How do you cover a greasy surface that has charges scattered around it? That is the problem posed by this site on an HTH MarR-type domain-containing protein, where leucine, isoleucine and aromatic side chains lie beside lysine, arginine and aspartate.

Target sequence: MQHFTPENFQTCTIGLLLGRAALVKDRILDTHLQDHDVTAAQFKVLIIIAQFAVDTPADLCRYLGLDSGAMTRMLDRLEQKALIARSRCPEDRRQVRVGLTDEGRKLADRLPHIGAAAMNELVGTLDPDELATLTAILTKVLVNAGDALTLLRVGHK

Starting design, a 93-residue helical minibinder: SALVAVLELLEHAVEKKLKNIPPELYQRVRSQLDRLKRQARADRPDAEDMAAFMASLEEGLKQAMGPQKTAWFFGFFDFLLGDIDAAERRKAQ

The two are predicted to dock like this:
């Protein structure tokens, strides 16, 4: 269905609303992570180690899309905060292994709590039917656009 | 691409966490991951194939580690994917 024409396009607000909602979501999450003294990127490193068993700097670079210099600086900061520790592999001493400290694991295990608090701040004013409808509408738009990440996440027709 | 990175992360976790499951189940999980990675690298991924391979992968993971651990595994997805996309959007601004 053709909703917009050149004549009425200036009345279109959906593009603004989608963009603003994404930015507001990111800022709310960042605010909640600041309460735990980590950036989103730092927290992702902790999650990837904790949940996906990634334990080398090379693999972290690959999965986060960071160059080795940026990864080294991030790992230095996380170690300085006592959230990770680096050691040599017992069976291959050429290989550096990265693991979580007790504090790092404790923080990574808070992800469901942190995520829920952030999302409740974002959409807590919606009732359950409104949230379900919003989710369904956004899913329909993204699936129709062929967004591969959305197709992977929802996994259903 | 972000989709390929996520699938490789899933593959890494399967290799590290599911070593001790029955070999036939492991092979089924690996096969579906390989099919998904091939789709993710295609010029135009087929949405029906992606959905079918993903449903089969999810079922295999439920059999391998149970529905709760499978849900946890995918529940961090939104957090990981959001940061990757945000970095790309900032470059455009």
């Amino acid at each position: 269905m053709q909703h917009f024409t050149p004549e009425n396009f200036q009345t279109c607000t959906i593009g603004l609303l989608l963009g603003r909602a994404a930015l507001v979501k990111d800022r709310i999450l960042d605010t909640h992570l600041q309460d735990h003294d980590v950036t989103a990127a730092q927290f992702k490193v902790l999650i990837i180690i904790a949940q996906f068993a990634v334990d080398t700097p090379a693999d972290l670079c690959r999965y986060l899309g960071l160059d080795s210099g940026a990864m080294t600086r991030m790992l230095d900061r996380l170690e300085q905060k006592a959230l990770i520790a680096r050691s040599r592999c017992p069976e291959d001493r050429r290989q550096v292994r990265v693991g979580l400290t007790d504090e790092g694991r404790k923080l990574a295990d808070r992800l469901p709590h942190i995520g829920a608090a952030a999302m409740n701040e974002l959409v807590g004013t919606l009732d359950p039917d409104e949230l379900a409808t919003l989710t369904a509408i956004l899913t329909k738009v993204l699936v129709n656009a062929g967004d591969a990440l959305t197709l992977l996440r929802v996994g259903h027709k | 691409s972000a989709l390929v990175a996520v699938l490789e992360l899933l593959e890494h976790a399967v290799e590290k966490k599911l070593k001790n499951i029955p070999p036939e189940l492991y092979q089924r999980v690996r096969s579906q991951l390989d099919r998904l990675k091939r789709q993710a690298r295609a010029d135009r991924p087929d949405a029906e194939d992606m959905a079918a391979f993903m449903a089969s992968l999810e079922e295999g993971l439920k059999q391998a580690m149970g529905p709760q651990k499978t849900a946890w595994f995918f529940g961090f997805f939104d957090f990981l994917l959001g940061d990757i996309d945000a970095a790309e959007r900032r470059k455009a601004q």

Every structure and every verdict on binding here comes from computation, not experiment. Each step makes one replacement in the working design, the best so far, and is judged against it.

## Step 1: I84Q

Binder Ile84, on helix 4, only grazes target Lys44 and Tyr63. What does a polar glutamine do here?

Prediction: The replacement is harmless but is not kept. Gln84 finds no lasting partner, and there was probably little contact to lose.

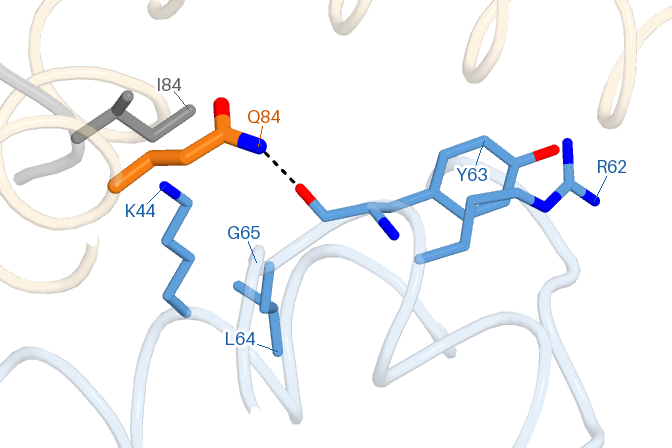
I84Q near target Lys44 and Tyr63, with the old side chain gray, the new one orange and target residues blue. These views use one predicted model apiece and draw its polar contacts as dashes; the text follows the consensus of the predictions, so the two can differ.

## Step 2: D78E

Binder Asp78, on helix 4, rests against target Arg153 in a salt bridge. Does a longer acid matter?

Prediction: Modelled affinity holds steady, and Asp78 stays. Glu78 also bridges to Arg153, suggesting that either length serves.

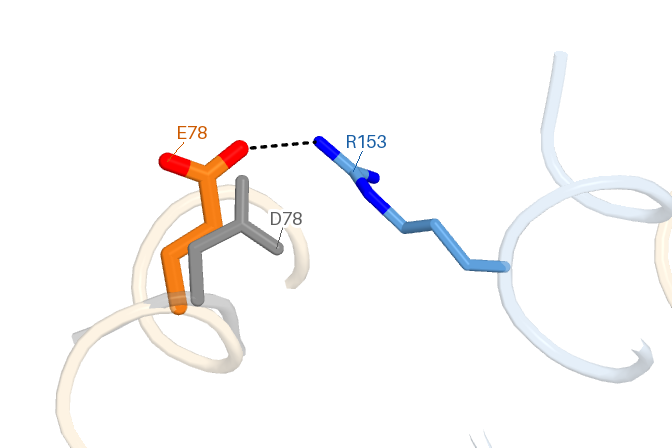
D78E beside target Arg153.

## Step 3: L9M

On helix 1, binder Leu9 nestles against target Ile48, Phe52 and Tyr63. How does methionine compare?

Prediction: The two rank about equally, so Leu9 remains. Met9 reaches the same three residues, probably because its flexible, nonpolar chain fits the same space.

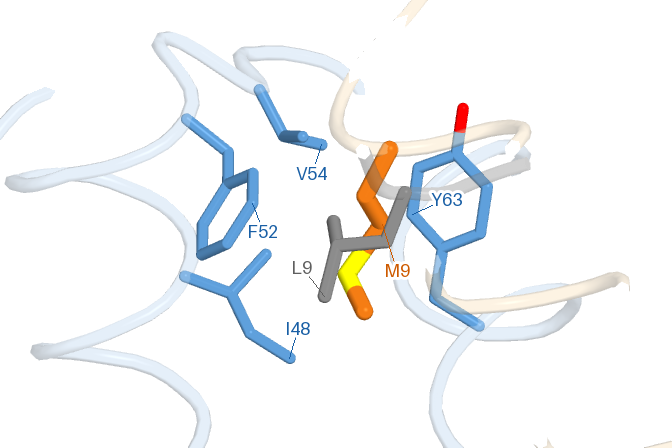
L9M with target Ile48, Phe52 and Tyr63.

## Step 4: H12Y

Binder His12, on helix 1, touches target Val54 and Tyr63 and hydrogen-bonds to the backbone of Ala53. What happens with a larger ring?

Prediction: Computed affinity falls, and His12 stays. The variant has no reliable placement, so crowding by tyrosine is only a guess.

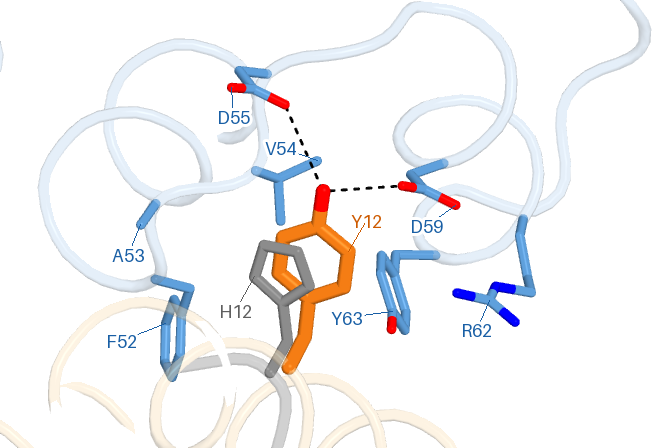
H12Y near target Ala53, Val54 and Tyr63.

## Step 5: D83R

Binder Asp83, on helix 4, lies against target Lys44. What follows from reversing its charge?

Prediction: Expected affinity falls sharply, and Asp83 is retained. The complex cannot be modelled with confidence, but repulsion between arginine and Lys44 is a plausible cause.

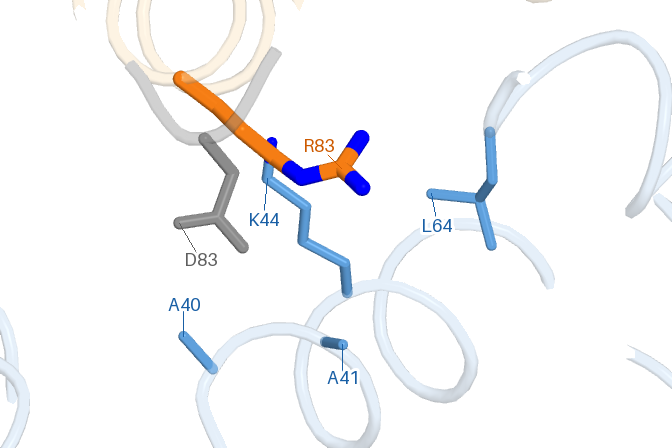
D83R laid onto the earlier design's pose, near target Lys44 and Leu64.

## Step 6: A71R

Binder Ala71, on helix 4, has no regular partner on the target. Does a long, positive side chain change anything?

Prediction: The effect is neutral, and Ala71 stays. Arg71 also makes no lasting contact, so the position probably lies outside the interface.

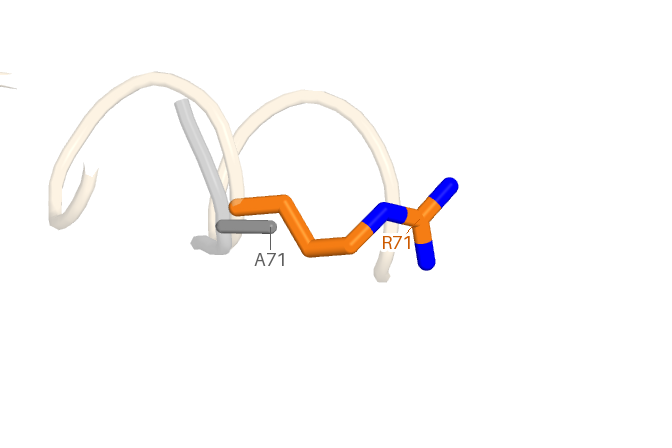
A71R, with no target residue close enough to draw.

## Step 7: L9V

Binder Leu9 still meets target Ile48, Phe52 and Tyr63. How does the shorter valine fare?

Prediction: It is expected to harm binding and is dropped. Its contacts are uncertain, but valine may lack the reach of leucine and methionine, and it suits helices less well.

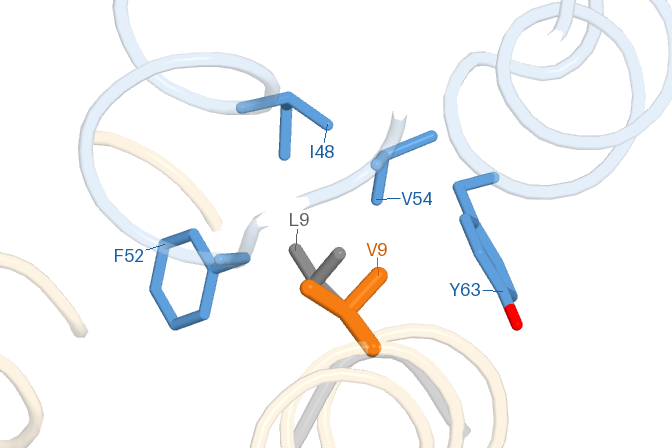
L9V with target Ile48, Phe52 and Tyr63.

## Step 8: L80W

Binder Leu80, on helix 4, presses against target Lys44, Ile48 and Phe52. What does a bulky tryptophan do?

Prediction: Modelled affinity is about level, and Leu80 remains. Trp80 keeps Lys44 but trades the other two for target Leu29, Phe43 and Leu111, apparently an even exchange of nonpolar surface.

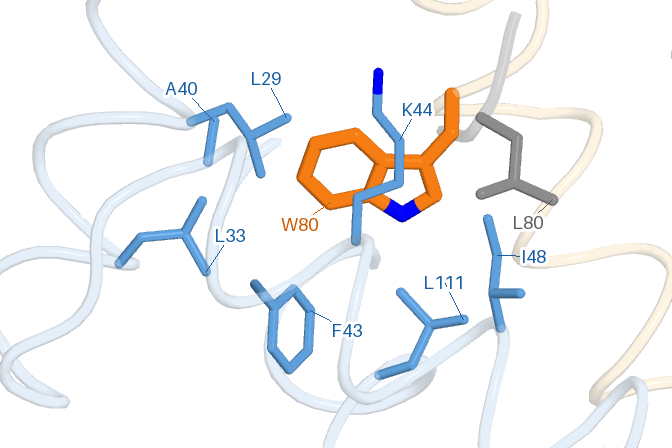
L80W among target Leu29, Phe43, Lys44, Ile48 and Leu111.

## Step 9: P22D

Binder Pro22 sits in a loop, with no consistent target contact. Does aspartate there make a difference?

Prediction: Computed affinity rises greatly, and P22D enters the working design. Asp22 has no steady target partner either, but helix 1 contacts shift. The backbone of binder Leu9 gains a hydrogen bond to target Tyr63. Binder Lys17 moves its hydrogen bond from the backbone of target Gln51 to that of Ala50, and now leans on Gln51. Binder His12 loses its bond to target Ala53, and binder Leu3 leaves target Leu149. The altered loop may reseat helix 1, though the contacts do not establish why the gain is so large.

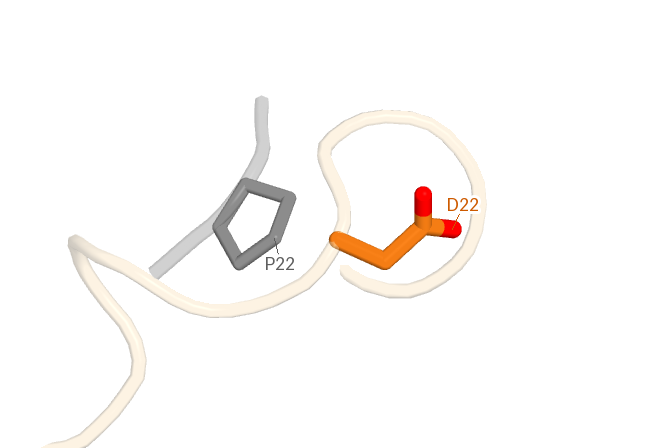
P22D, with the old binder laid onto the new pose and no target residue close enough to draw.

## Step 10: H12L

Binder His12 now touches target Val54 and Tyr63, hydrogen-bonding to the latter. What if it becomes nonpolar leucine?

Prediction: The replacement proves harmless in the model, and His12 stays. Leu12 only brushes target Phe52, Val54 and Tyr63, suggesting that the hydrogen bond is dispensable.

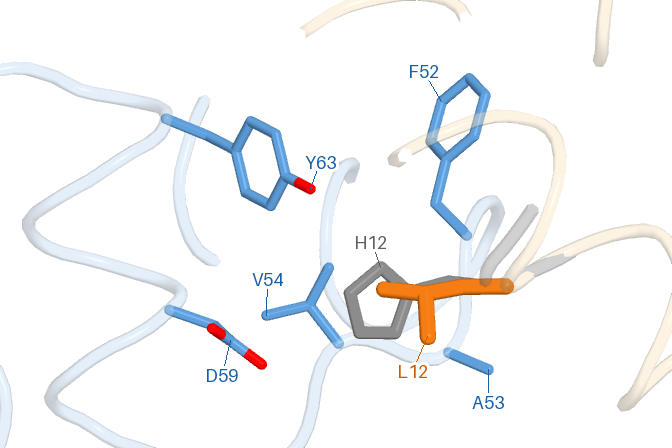
H12L near target Phe52, Val54 and Tyr63.

## Step 11: I84L

Binder Ile84 makes glancing contact with target Tyr63. How does its isomer leucine compare?

Prediction: Expected affinity falls, so Ile84 remains. Leu84 holds no steady contact, and the backbone of binder Leu9 loses its bond to Tyr63, perhaps through a small shift in seating.

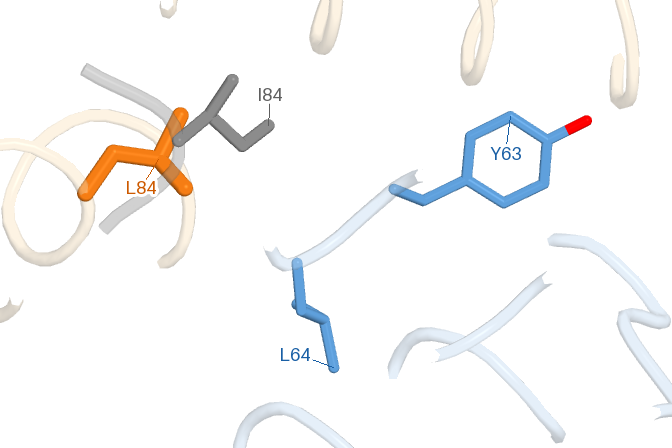
I84L near target Tyr63 and Leu64.

## Step 12: H12M

Binder His12 still lies against target Val54 and bonds to Tyr63. What does methionine make of this spot?

Prediction: Computed affinity hardly moves, and His12 is retained. Met12 contacts target Val54 and Asp59. Like leucine, it may adapt more readily than tyrosine, although tyrosine was tested before P22D.

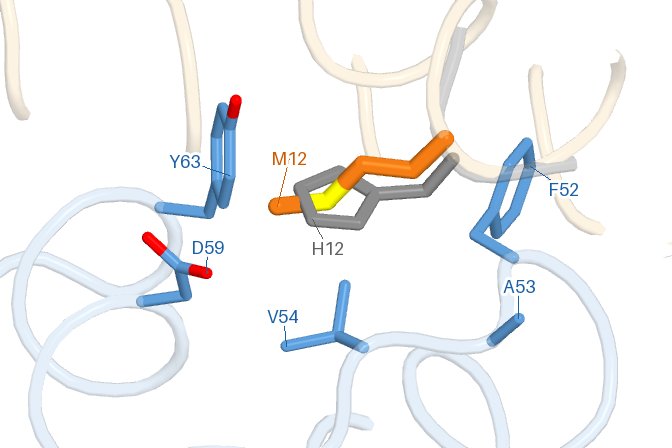
H12M near target Val54, Asp59 and Tyr63.

## Step 13: F76L

Binder Phe76, on helix 4, sits among target Phe43, Ile47, Gln51, Leu111 and Pro112. What happens when leucine replaces the ring?

Prediction: F76L is helpful in the model and joins the working design. Leu76 keeps all five partners, while binder Phe79 gains target Gly115 and binder Leu81 loses target Leu149. A close approach between two positive residues, binder Lys91 and target Arg62, also disappears. The smaller side chain may let the helix settle more comfortably.

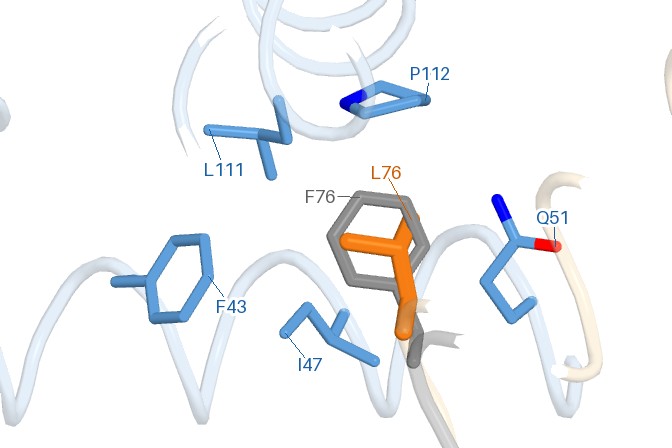
F76L among target Phe43, Ile47, Gln51, Leu111 and Pro112.

## Step 14: I84L alongside Leu76

Binder Ile84 still just skims target Tyr63. How does leucine fare in this new setting?

Prediction: Modelled affinity falls again, and Ile84 stays. Leu84 skims Tyr63 too. Despite gains elsewhere, binder Met54 and Glu58 lose touch with target His156. Since glutamine was tolerated earlier, local contacts do not explain leucine's penalty.

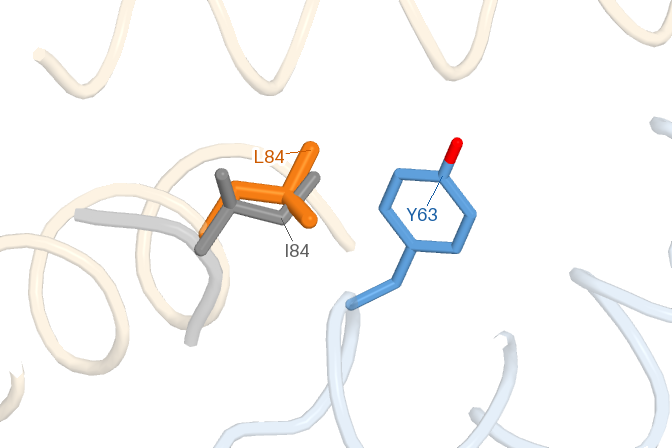
I84L beside target Tyr63.

## Step 15: F77Y

Binder Phe77, on helix 4, lies against target Phe52 and Arg153. Does adding a hydroxyl matter?

Prediction: Binding is expected to be much the same, so Phe77 remains. Tyr77 keeps both partners, suggesting that the shared ring does the work.

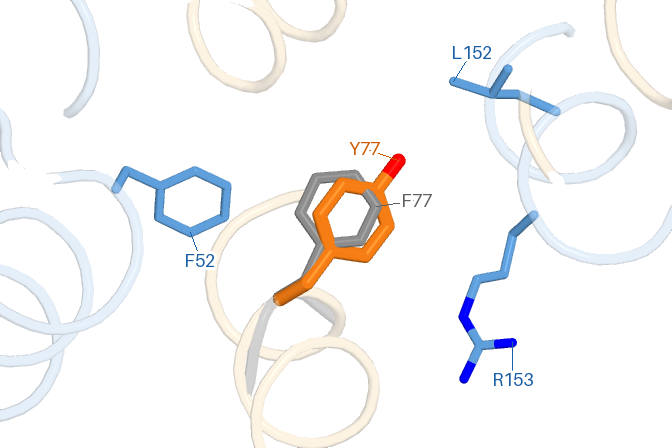
F77Y with target Phe52, Leu152 and Arg153.

## Step 16: W72L

Binder Trp72, on helix 4, covers target Asp109 and Pro112. What happens when leucine replaces this ring system?

Prediction: The replacement is computed to be harmful, and Trp72 stays. Leu72 reaches only Pro112, and binder Glu58 loses its hydrogen bond to target His156. New contacts from binder Leu81 and Ile84 apparently cannot make up for the broad indole.

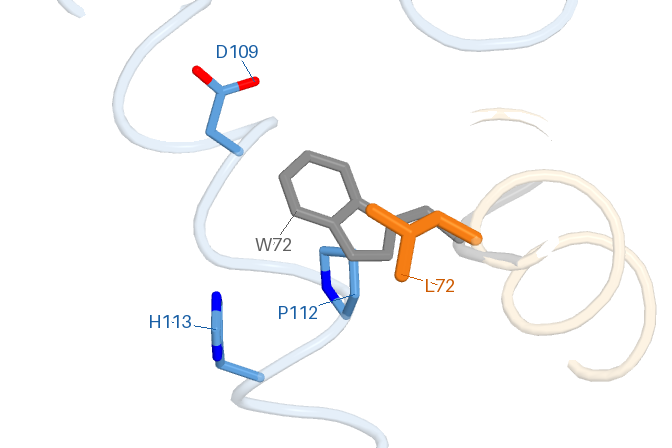
W72L near target Asp109, Pro112 and His113.

## What this target wants

The best design is P22D+F76L, with predicted affinity far above that of the start.

Final sequence: SALVAVLELLEHAVEKKLKNIDPELYQRVRSQLDRLKRQARADRPDAEDMAAFMASLEEGLKQAMGPQKTAWFFGLFDFLLGDIDAAERRKAQ

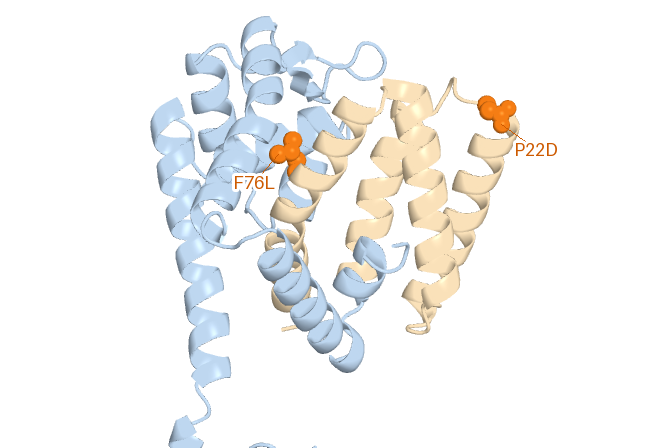
The final complex, with the target pale blue, the binder pale orange and the side chains from P22D+F76L as orange spheres.

The predictions favor a largely nonpolar face on binder helix 4, with broad Trp72 over target Asp109 and Pro112, and leucine rather than phenylalanine at 76. Position 77 accepts phenylalanine or tyrosine, and 80 accepts leucine or tryptophan. Binder Phe79 adds further packing but was not varied. Acids meet the target's positive charges: aspartate or glutamate at 78 for Arg153, and aspartate at 83 for Lys44.

On binder helix 1, the models prefer leucine or methionine at 9, against target Phe52 and Tyr63, and accept histidine, leucine or methionine at 12. Away from the interface, they strongly favor aspartate over proline at loop position 22.

They advise against valine at 9, tyrosine at 12, leucine at 72 or 84 and, above all, arginine at 83.